Client: What is the target, and where does the antibody sit?

Consultant: It is chorismate mutase from Nocardiopsis listeri, possibly just one domain. The site combines an aromatic-bearing loop with helical surfaces rich in charged side chains. Every structure and binding effect here is a computed prediction and may be mistaken.

Client: This is the target sequence: MHDHRIPPRNDDHIARLRGRIDVLDAELADLLERRALVAAQVQRLKPVGYFAGRDAERERLLVERMAEHAPRLGADRLAAIMDSVISAGLDAAQQEAAR

And this is the starting Fv: VH: EVQLQQSGPVLVKPGASVKISCKASGYDVTDYSIHWVRQSNGKSLEWIGRIRFDEGTTSYKHNFKDKASLTVDKSSSTAYMELHSLTSEDSAVYYCARSNLEYWGQGTTLTVSS VL: QAVVTQESALTTSPGETVTLTCRSSTGAVTTSNYANWVQEKPDHLFTGLIAGTSYRAPGVPARFSGSLIGDKAALTITGAQTEDEAIYFCALYYSDYWVFGGGTKLTVL

Modelled complex:
């Protein structure tokens, strides 16, 4: 009973893991911003009107390739995630073009 | 204007092969796929497979893997479906459609008759 | 092998809202099924209405909308018109192949 220092508690371990997630979230935000910028450039170069800027088959094939690299998420969850990412990028690009 | 123009009706004997064409115009074909679908017994639709123009990569419904062979010719903007070992059960109207099923060809009637 | 099920027939009147449904034998329909809706008019005239669950094809009237409702994909026609009388097919994607439903005959009287 000489050292009353508790081994790292669950709270300390959780805080360390959350710190690692914070770093990953910052990297994810940077990637999302870079993606949105490229998507806006594509939109400026193409005529409007095809499925409101969407291509379901292209997106499906994209999701399938992503699922090979992200098996924990898988194609089903990635489909929902990428639907949101693409919508947000198009909304941002449309808002920017309207200025 | 996007158009998919298919080859004309075909009458063949059982055991024959046939090649149906689908000529695309009005868009850059290399950005899209062509899907093949058949309608038999007047109502039901069956997806056969699809092919991408840029890479020629294919995907087939399992029961059509030995029945159909999909190819493309980029220089003529034409997709092809070859059907093998035909039986009377293959008699149907065959359609090509673009990537998202938004534009369809006029259909090709295939009759397999002894 | 997945089975996709649609109502065989529905009747509506001009100006009414009608919803067609598309059920999967494998479970709930999700965005990963990329639901498509296709219209067949007389003389085998096929046109696509909706792809990727909810995105209208070029030139499709705004009265057509696609969604997920409960465990099904749905096509809603808000303010049906007499020219909407047709057969409507859905198609669902299953990882590497598509399956069509049997089609719904919509009558507008």
């Amino acid at each position: 009973m000489h050292d009353h220092r508790i081994p790292p508690r669950n709270d300390d371990h959780i805080a360390r893991l959350r710190g690692r997630i914070d770093v990953l979230d910052a990297e994810l935000a940077d990637l999302l911003e870079r993606r949105a910028l490229v998507a806006a450039q594509v939109q400026r170069l193409k005529p409007v009107g095809y499925f409101a800027g969407r291509d379901a088959e292209r997106e499906r094939l994209l999701v399938e390739r992503m699922a090979e690299h992200a098996p924990r998420l898988g194609a089903d969850r990635l489909a929902a995630i990428m639907d949101s990412v693409i919508s947000a990028g198009l909304d941002a690009a449309q808002q920017e073009a309207a200025r | 204007e996007v158009q998919l123009q298919q080859s004309g009706p075909v009458l063949v004997k059982p055991g024959a092969s046939v090649k149906i064409s689908c000529k695309a115009s009005g868009y850059d074909v290399t950005d899209y796929s062509i899907h093949w679908v058949r309608q038999s017994n007047g109502k039901s639709l069956e997806w056969i497979g699809r092919i991408r123009f840029d890479e020629g990569t294919t995907s087939y419904k399992h029961n059509f893997k030995d029945k159909a062979s999909l190819t493309v010719d980029k220089s003529s903007s034409t997709a092809y479906m070859e059907l093998h070992s035909l039986t009377s059960e293959d008699s149907a109207v065959y359609y090509c459609a673009r990537s998202n099923l938004e534009y369809w060809g006029q259909g090709t009637t295939l009759t397999v008759s002894s | 092998q997945a089975v996709v099920t649609q109502e065989s027939a529905l009747t509506t009147s001009p100006g009414e809202t009608v919803t067609l449904t598309c059920r999967s034998s494998t479970g709930a329909v999700t965005t990963s099924n990329y639901a498509n809706w296709v219209q067949e008019k007389p003389d085998h005239l096929f046109t696509g209405l909706i792809a990727g669950t909810s995105y209208r094809a070029p030139g499709v009237p705004a009265r057509f909308s696609g969604s997920l409702i409960g465990d099904k994909a749905a096509l809603t026609i808000t303010g049906a018109q007499t020219e909407d009388e047709a057969i409507y097919f859905c198609a669902l994607y299953y990882s590497d192949y598509w399956v069509f439903g049997g089609g719904t005959k919509l009558t507008v009287l």

Consultant: Numbering runs sequentially along each chain. Binder residues carry VH or VL, and unprefixed residues are the target's.

Client: What does VH R98->Q do? The arginine only grazes Y50.

Consultant: It is predicted to be deleterious. Glutamine makes no lasting target contact, and hydrogen bonds disappear from VH N100 and VH E102 to Y50, and from VH S99 to E57. The arginine probably helps hold its loop in shape.

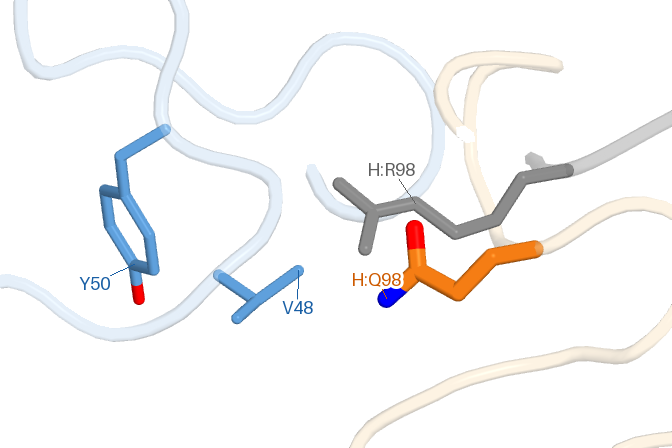
VH R98->Q near V48 and Y50, with the old side chain gray, the new one orange and target residues blue. Each close-up shows one of several predicted models, with close polar atoms joined by dashes; the description keeps to bonds found in a majority of the models.

Client: And VL Y93->E? The tyrosine lies against R60 and E64, hydrogen bonding to both.

Consultant: Predicted affinity falls sharply, and no reliable binding arrangement emerges. Glutamate could pair with R60, but it probably repels E64, and it gives up the ring's broad surface.

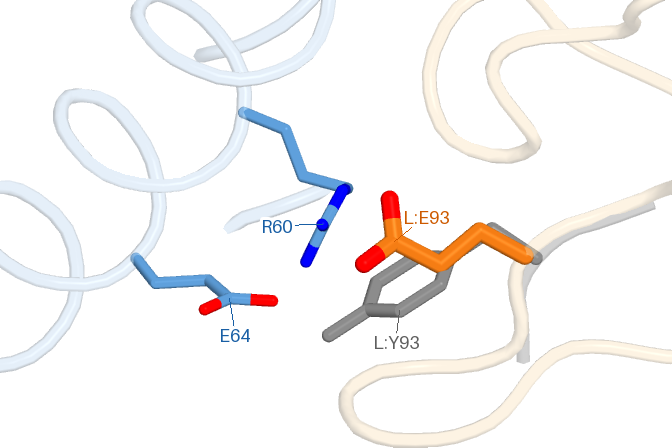
VL Y93->E beside R60 and E64.

Client: What about VL Y55->F? This tyrosine rests against F51 and R54 and hydrogen bonds to R54 and D83.

Consultant: That replacement is predicted to be beneficial, and it becomes the baseline. Phenylalanine loses the hydrogen bonds but keeps the packing and adds A56. Burying a hydroxyl means stripping away its water, and here its bonds may not repay that cost.

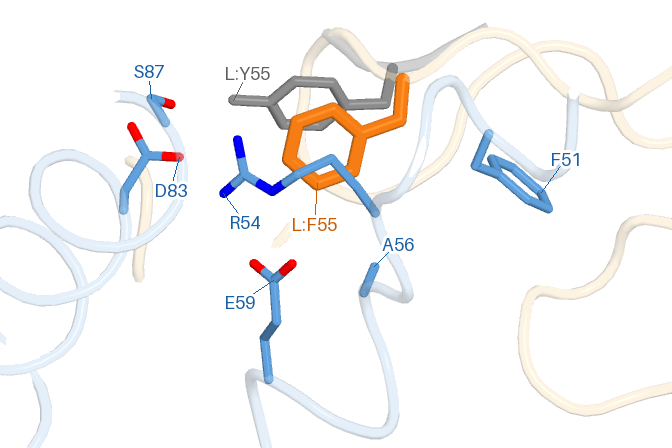
VL Y55->F among F51, R54, A56 and D83.

Client: How does VH S99->L fare? The serine touches E57 and hydrogen bonds to it.

Consultant: It is predicted to be neutral, so the baseline stays. The antibody shifts, putting leucine against D55. VH S33 and VH H35 lose their hydrogen bonds to E57, while salt bridges form from VH R50 to E57 and VH D31 to K46. The gains seem to offset the losses.

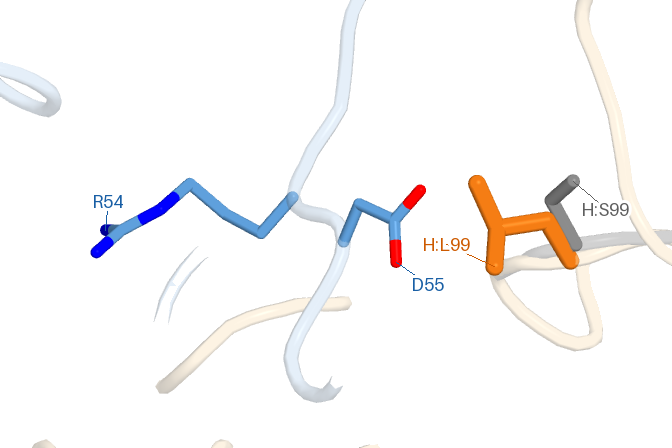
VH S99->L near R54 and D55.

Client: And VL F55->L, where the ring contacts F51, R54 and A56?

Consultant: Predicted affinity hardly moves, and phenylalanine stays. Leucine still meets F51 and R54, though not A56. This suggests the position needs a nonpolar side chain more than an aromatic one.

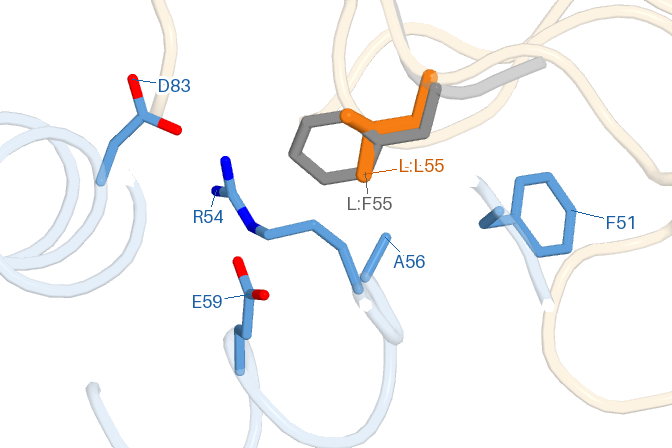
VL F55->L among F51, R54 and A56.

Client: What if VH S99->I replaces the serine bonded to E57?

Consultant: This is predicted to be strongly deleterious, with no dependable placement on the target. Size cannot explain it, since leucine is tolerated. Isoleucine branches closer to the backbone and may be harder for the loop to accommodate.

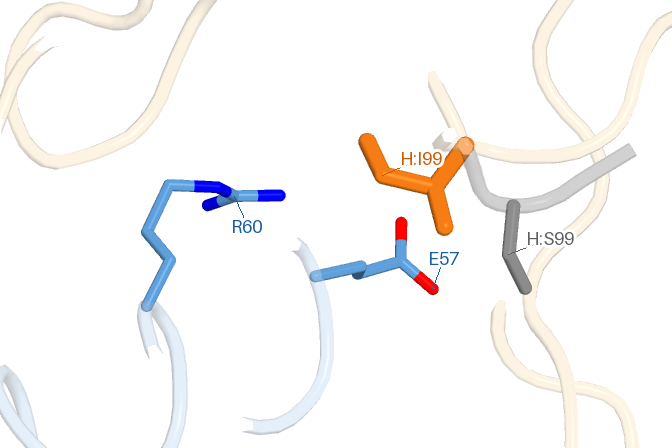
VH S99->I near E57 and R60.

Client: What about VL S32->Y? That serine touches and hydrogen bonds to D76.

Consultant: Predicted affinity rises, giving a new baseline. Tyrosine reaches V63, E64, A75, D76 and A79, and hydrogen bonds to E64. VL T30 now bonds to D76 and VL T31 settles against A79 and A80, although VL W98 leaves R60. The ring probably fills helical surface that serine cannot reach.

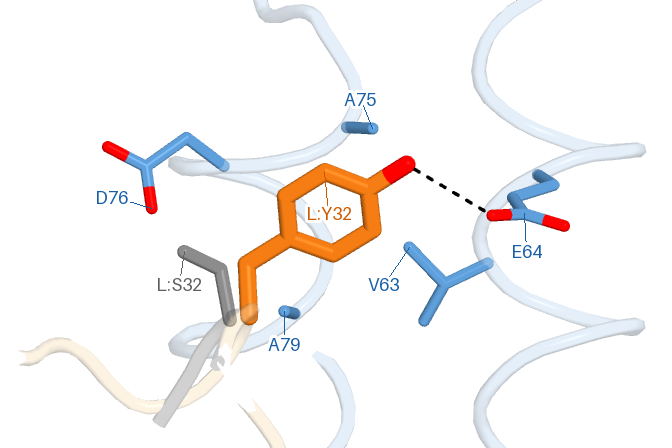
VL S32->Y among V63, E64, A75, D76 and A79.

Client: And VH S99->Y, again replacing the serine that bonds to E57?

Consultant: Here predicted affinity drops steeply. The antibody repositions, with tyrosine against A52, G53 and D55 and bonded to the A52 backbone. New salt bridges appear, but VH S33 and VH H35 release E57. Leucine causes a similar trade at no predicted cost, so the contacts alone do not explain the drop.

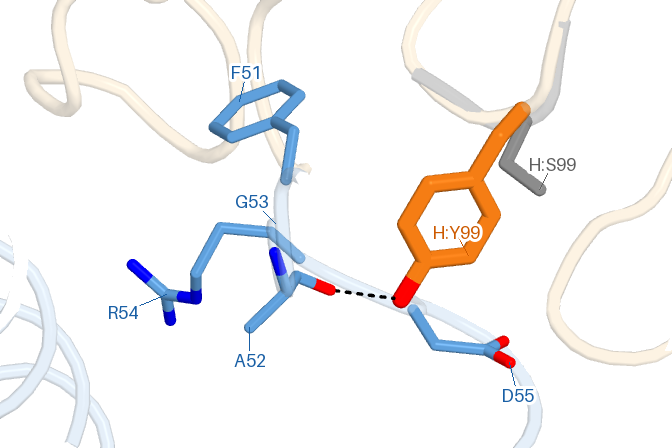
VH S99->Y near A52, G53 and D55.

Client: What happens with VH S99->A + VL Y34->N? The serine bonds to E57, and the tyrosine leans on R60.

Consultant: The pair is predicted to be highly deleterious, leaving no trustworthy model of the complex. Losing either the hydroxyl near E57 or the ring against R60 could matter, and this variant cannot separate them.

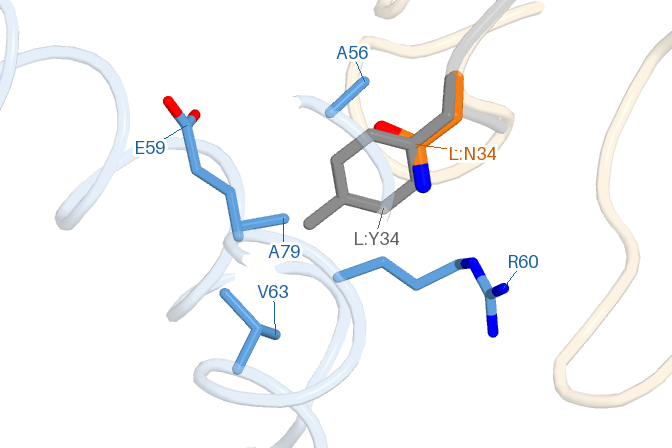
VL Y34->N near E59, R60 and V63.

Client: And VL Y93->K, in place of the ring that contacts and bonds to R60 and E64?

Consultant: A large fall in affinity is predicted, with no settled orientation. Lysine suits E64 but likely repels R60. Since glutamate also fares badly, this mixed-charge patch seems to prefer an uncharged ring to either charge.

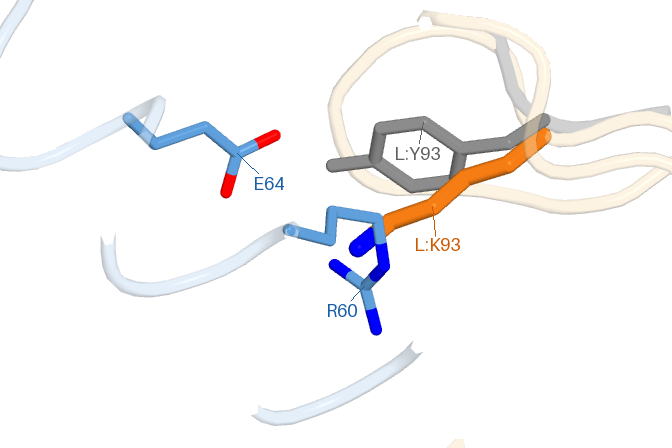
VL Y93->K beside R60 and E64.

Client: What about VH S99->R + VL A57->Y? The serine bonds to E57, and the alanine touches F51.

Consultant: Together they are predicted to be severely deleterious, and no convincing complex forms. Both put a large side chain where a small one sits, so crowding is plausible, but neither can be singled out.

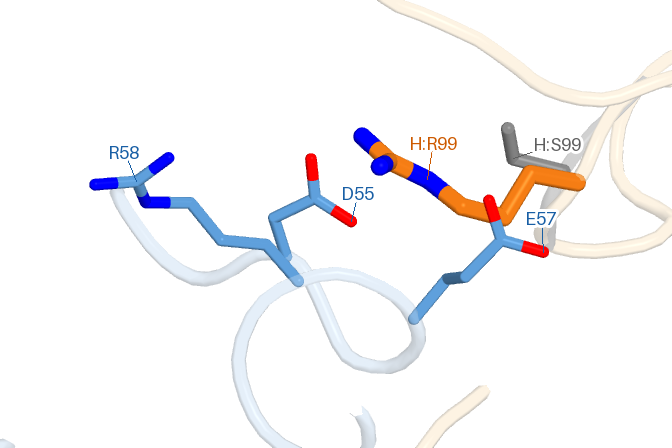
VH S99->R near D55, E57 and R58.

Client: And VH R52->K + VL Y93->W? The arginine just brushes L61, while the tyrosine contacts and bonds to R60 and E64.

Consultant: This variant is predicted to be beneficial, and both replacements enter the baseline. Lysine still only brushes L61. Tryptophan covers R60 and E64 and hydrogen bonds to E64. Elsewhere, VH R50 no longer sits close to the like-charged R60, and VH S99 loses its bond to E57. A broader ring and less repulsion could both help, but neither replacement is isolated.

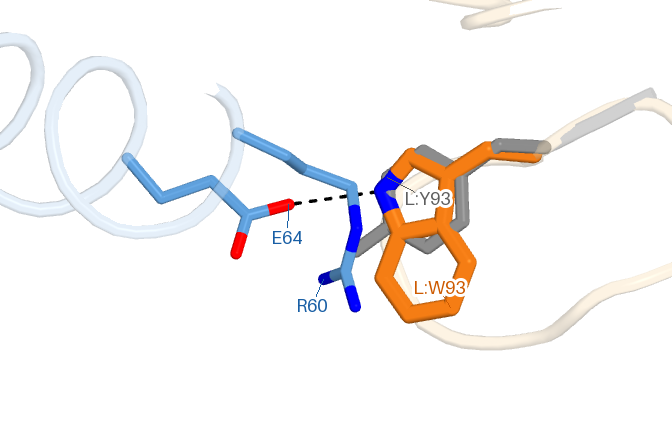
VL Y93->W beside R60 and E64.

Client: What does VL Y32->F + VL Y34->R do? VL Y32 spans V63, E64, A75, D76 and A79 and bonds to E64, while VL Y34 rests on R60.

Consultant: Predicted affinity falls heavily, and the models give no credible binding mode. Phenylalanine cannot make the bond to E64, and arginine would bring positive charge beside R60. Either or both may be responsible.

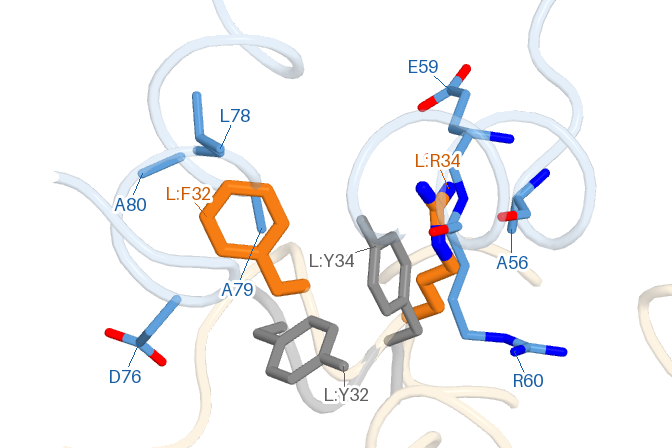
VL Y32->F + VL Y34->R near R60, D76 and A79.

Client: And VL T31->E? The threonine sits against A79, A80 and D83.

Consultant: It is predicted to be strongly deleterious. Glutamate keeps contact with both alanines but brings its charge close to D83. Repulsion is the likely reason, and the alanines offer a carboxylate little in return.

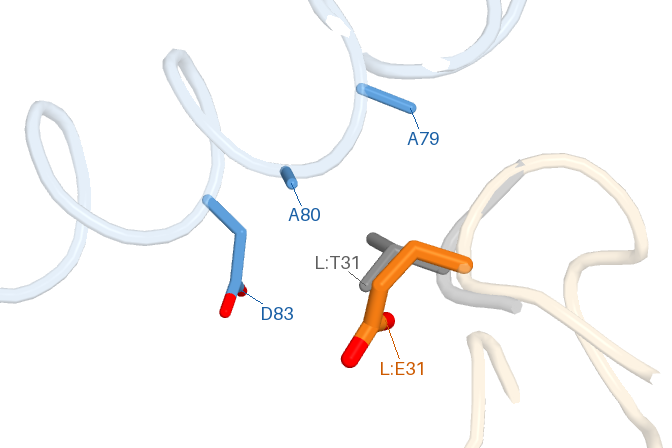
VL T31->E beside A79, A80 and D83.

Client: What about VH R98->S + VL Y32->F? The arginine skims Y50, and the tyrosine covers the patch from V63 to A79, bonding to E64.

Consultant: Predicted affinity falls a long way, and the antibody shifts. Serine has no stable target contact, phenylalanine retains only A79, and VH N100 loses its hold on Y50 and F51. The tyrosine's hydroxyl may anchor its ring, but replacing VH R98 with glutamine is also unfavorable, so the cause remains uncertain.

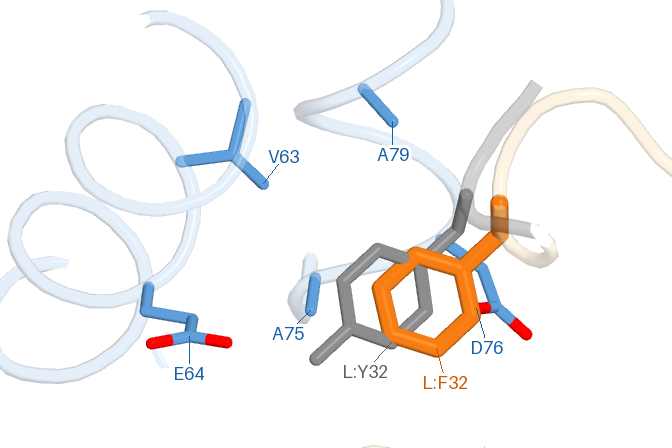
VL Y32->F among V63, E64, A75, D76 and A79.

Client: And VH S33->I + VH N100->H? The serine bonds to E57. The asparagine touches F51 and bonds to Y50, D55 and the E57 backbone.

Consultant: The combination is predicted to be very deleterious, without a well-defined complex. Isoleucine cannot hydrogen bond through its side chain, and histidine may not match asparagine's geometry. Their separate effects are unknown.

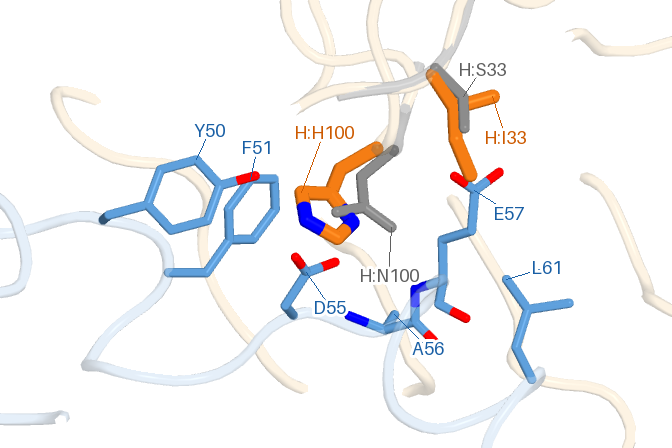
VH S33->I + VH N100->H near Y50, F51, D55 and E57.

Client: How about VL T30->H? The threonine touches and hydrogen bonds to D76.

Consultant: Predicted affinity falls. Histidine makes no persistent contact, and VL Y32 loses V63 and E64, although VH S99 regains its bond to E57. The threonine probably helps position the loop carrying VL Y32.

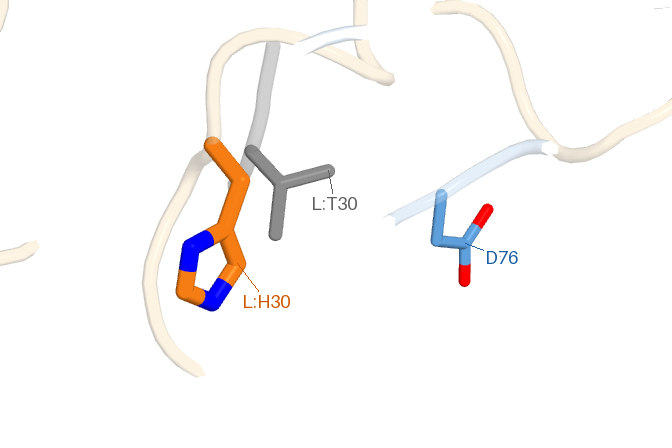
VL T30->H beside D76.

Client: And VH R50->N + VL T30->H? The arginine lightly touches E57, and the threonine bonds to D76.

Consultant: This is predicted to be deleterious, so the baseline stands. Asparagine remains marginal at E57, histidine lets go of D76, and VL Y32 again loses V63 and its bond to E64. VH N100 also loses its bond to Y50. The outcome resembles that of VL T30->H alone, suggesting that the histidine accounts for much of it.

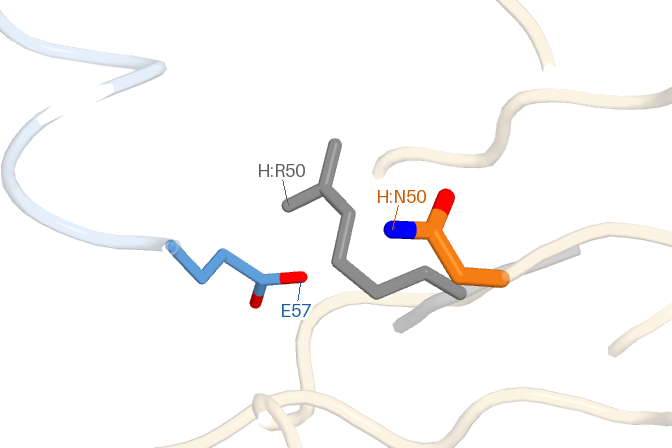
VH R50->N beside E57.

Client: Which design comes out best overall?

Consultant: The one carrying VH R52->K + VL S32->Y + VL Y55->F + VL Y93->W. Its predicted affinity is far above the starting design's, and its interface is modelled with confidence.

Its sequence is: VH: EVQLQQSGPVLVKPGASVKISCKASGYDVTDYSIHWVRQSNGKSLEWIGRIKFDEGTTSYKHNFKDKASLTVDKSSSTAYMELHSLTSEDSAVYYCARSNLEYWGQGTTLTVSS VL: QAVVTQESALTTSPGETVTLTCRSSTGAVTTYNYANWVQEKPDHLFTGLIAGTSFRAPGVPARFSGSLIGDKAALTITGAQTEDEAIYFCALWYSDYWVFGGGTKLTVL

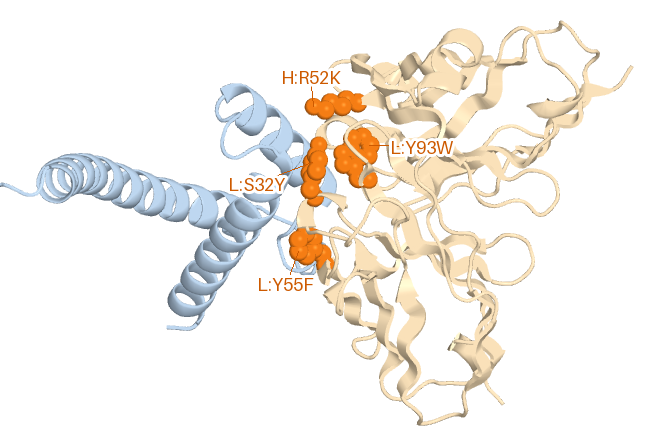
The whole final complex, with the target pale blue, the binder pale orange and side chains that differ from the start as orange spheres.

Client: So what does this target want from a binder?

Consultant: On the helices, the predictions favor uncharged rings that can also donate a hydrogen bond: tyrosine at VL 32, and tryptophan or tyrosine at VL 93, all able to reach E64. VL Y34 lies against R60, while small polar threonines suit VL 30 beside D76 and VL 31 beside A79, A80 and D83.

Around F51, they favor nonpolar contact, with phenylalanine or leucine at VL 55 alongside VL A51, VL A57 and VL P58. Polar side chains hold the neighboring region: VH S33 and VH H35 bond to E57, and VH N100 to Y50, D55 and the E57 backbone. VH R98 appears worth keeping despite its slight contact.

They disfavor either charge at VL 93, an acid at VL 31, histidine at VL 30, and isoleucine or tyrosine at VH 99, where serine serves and leucine is merely tolerated.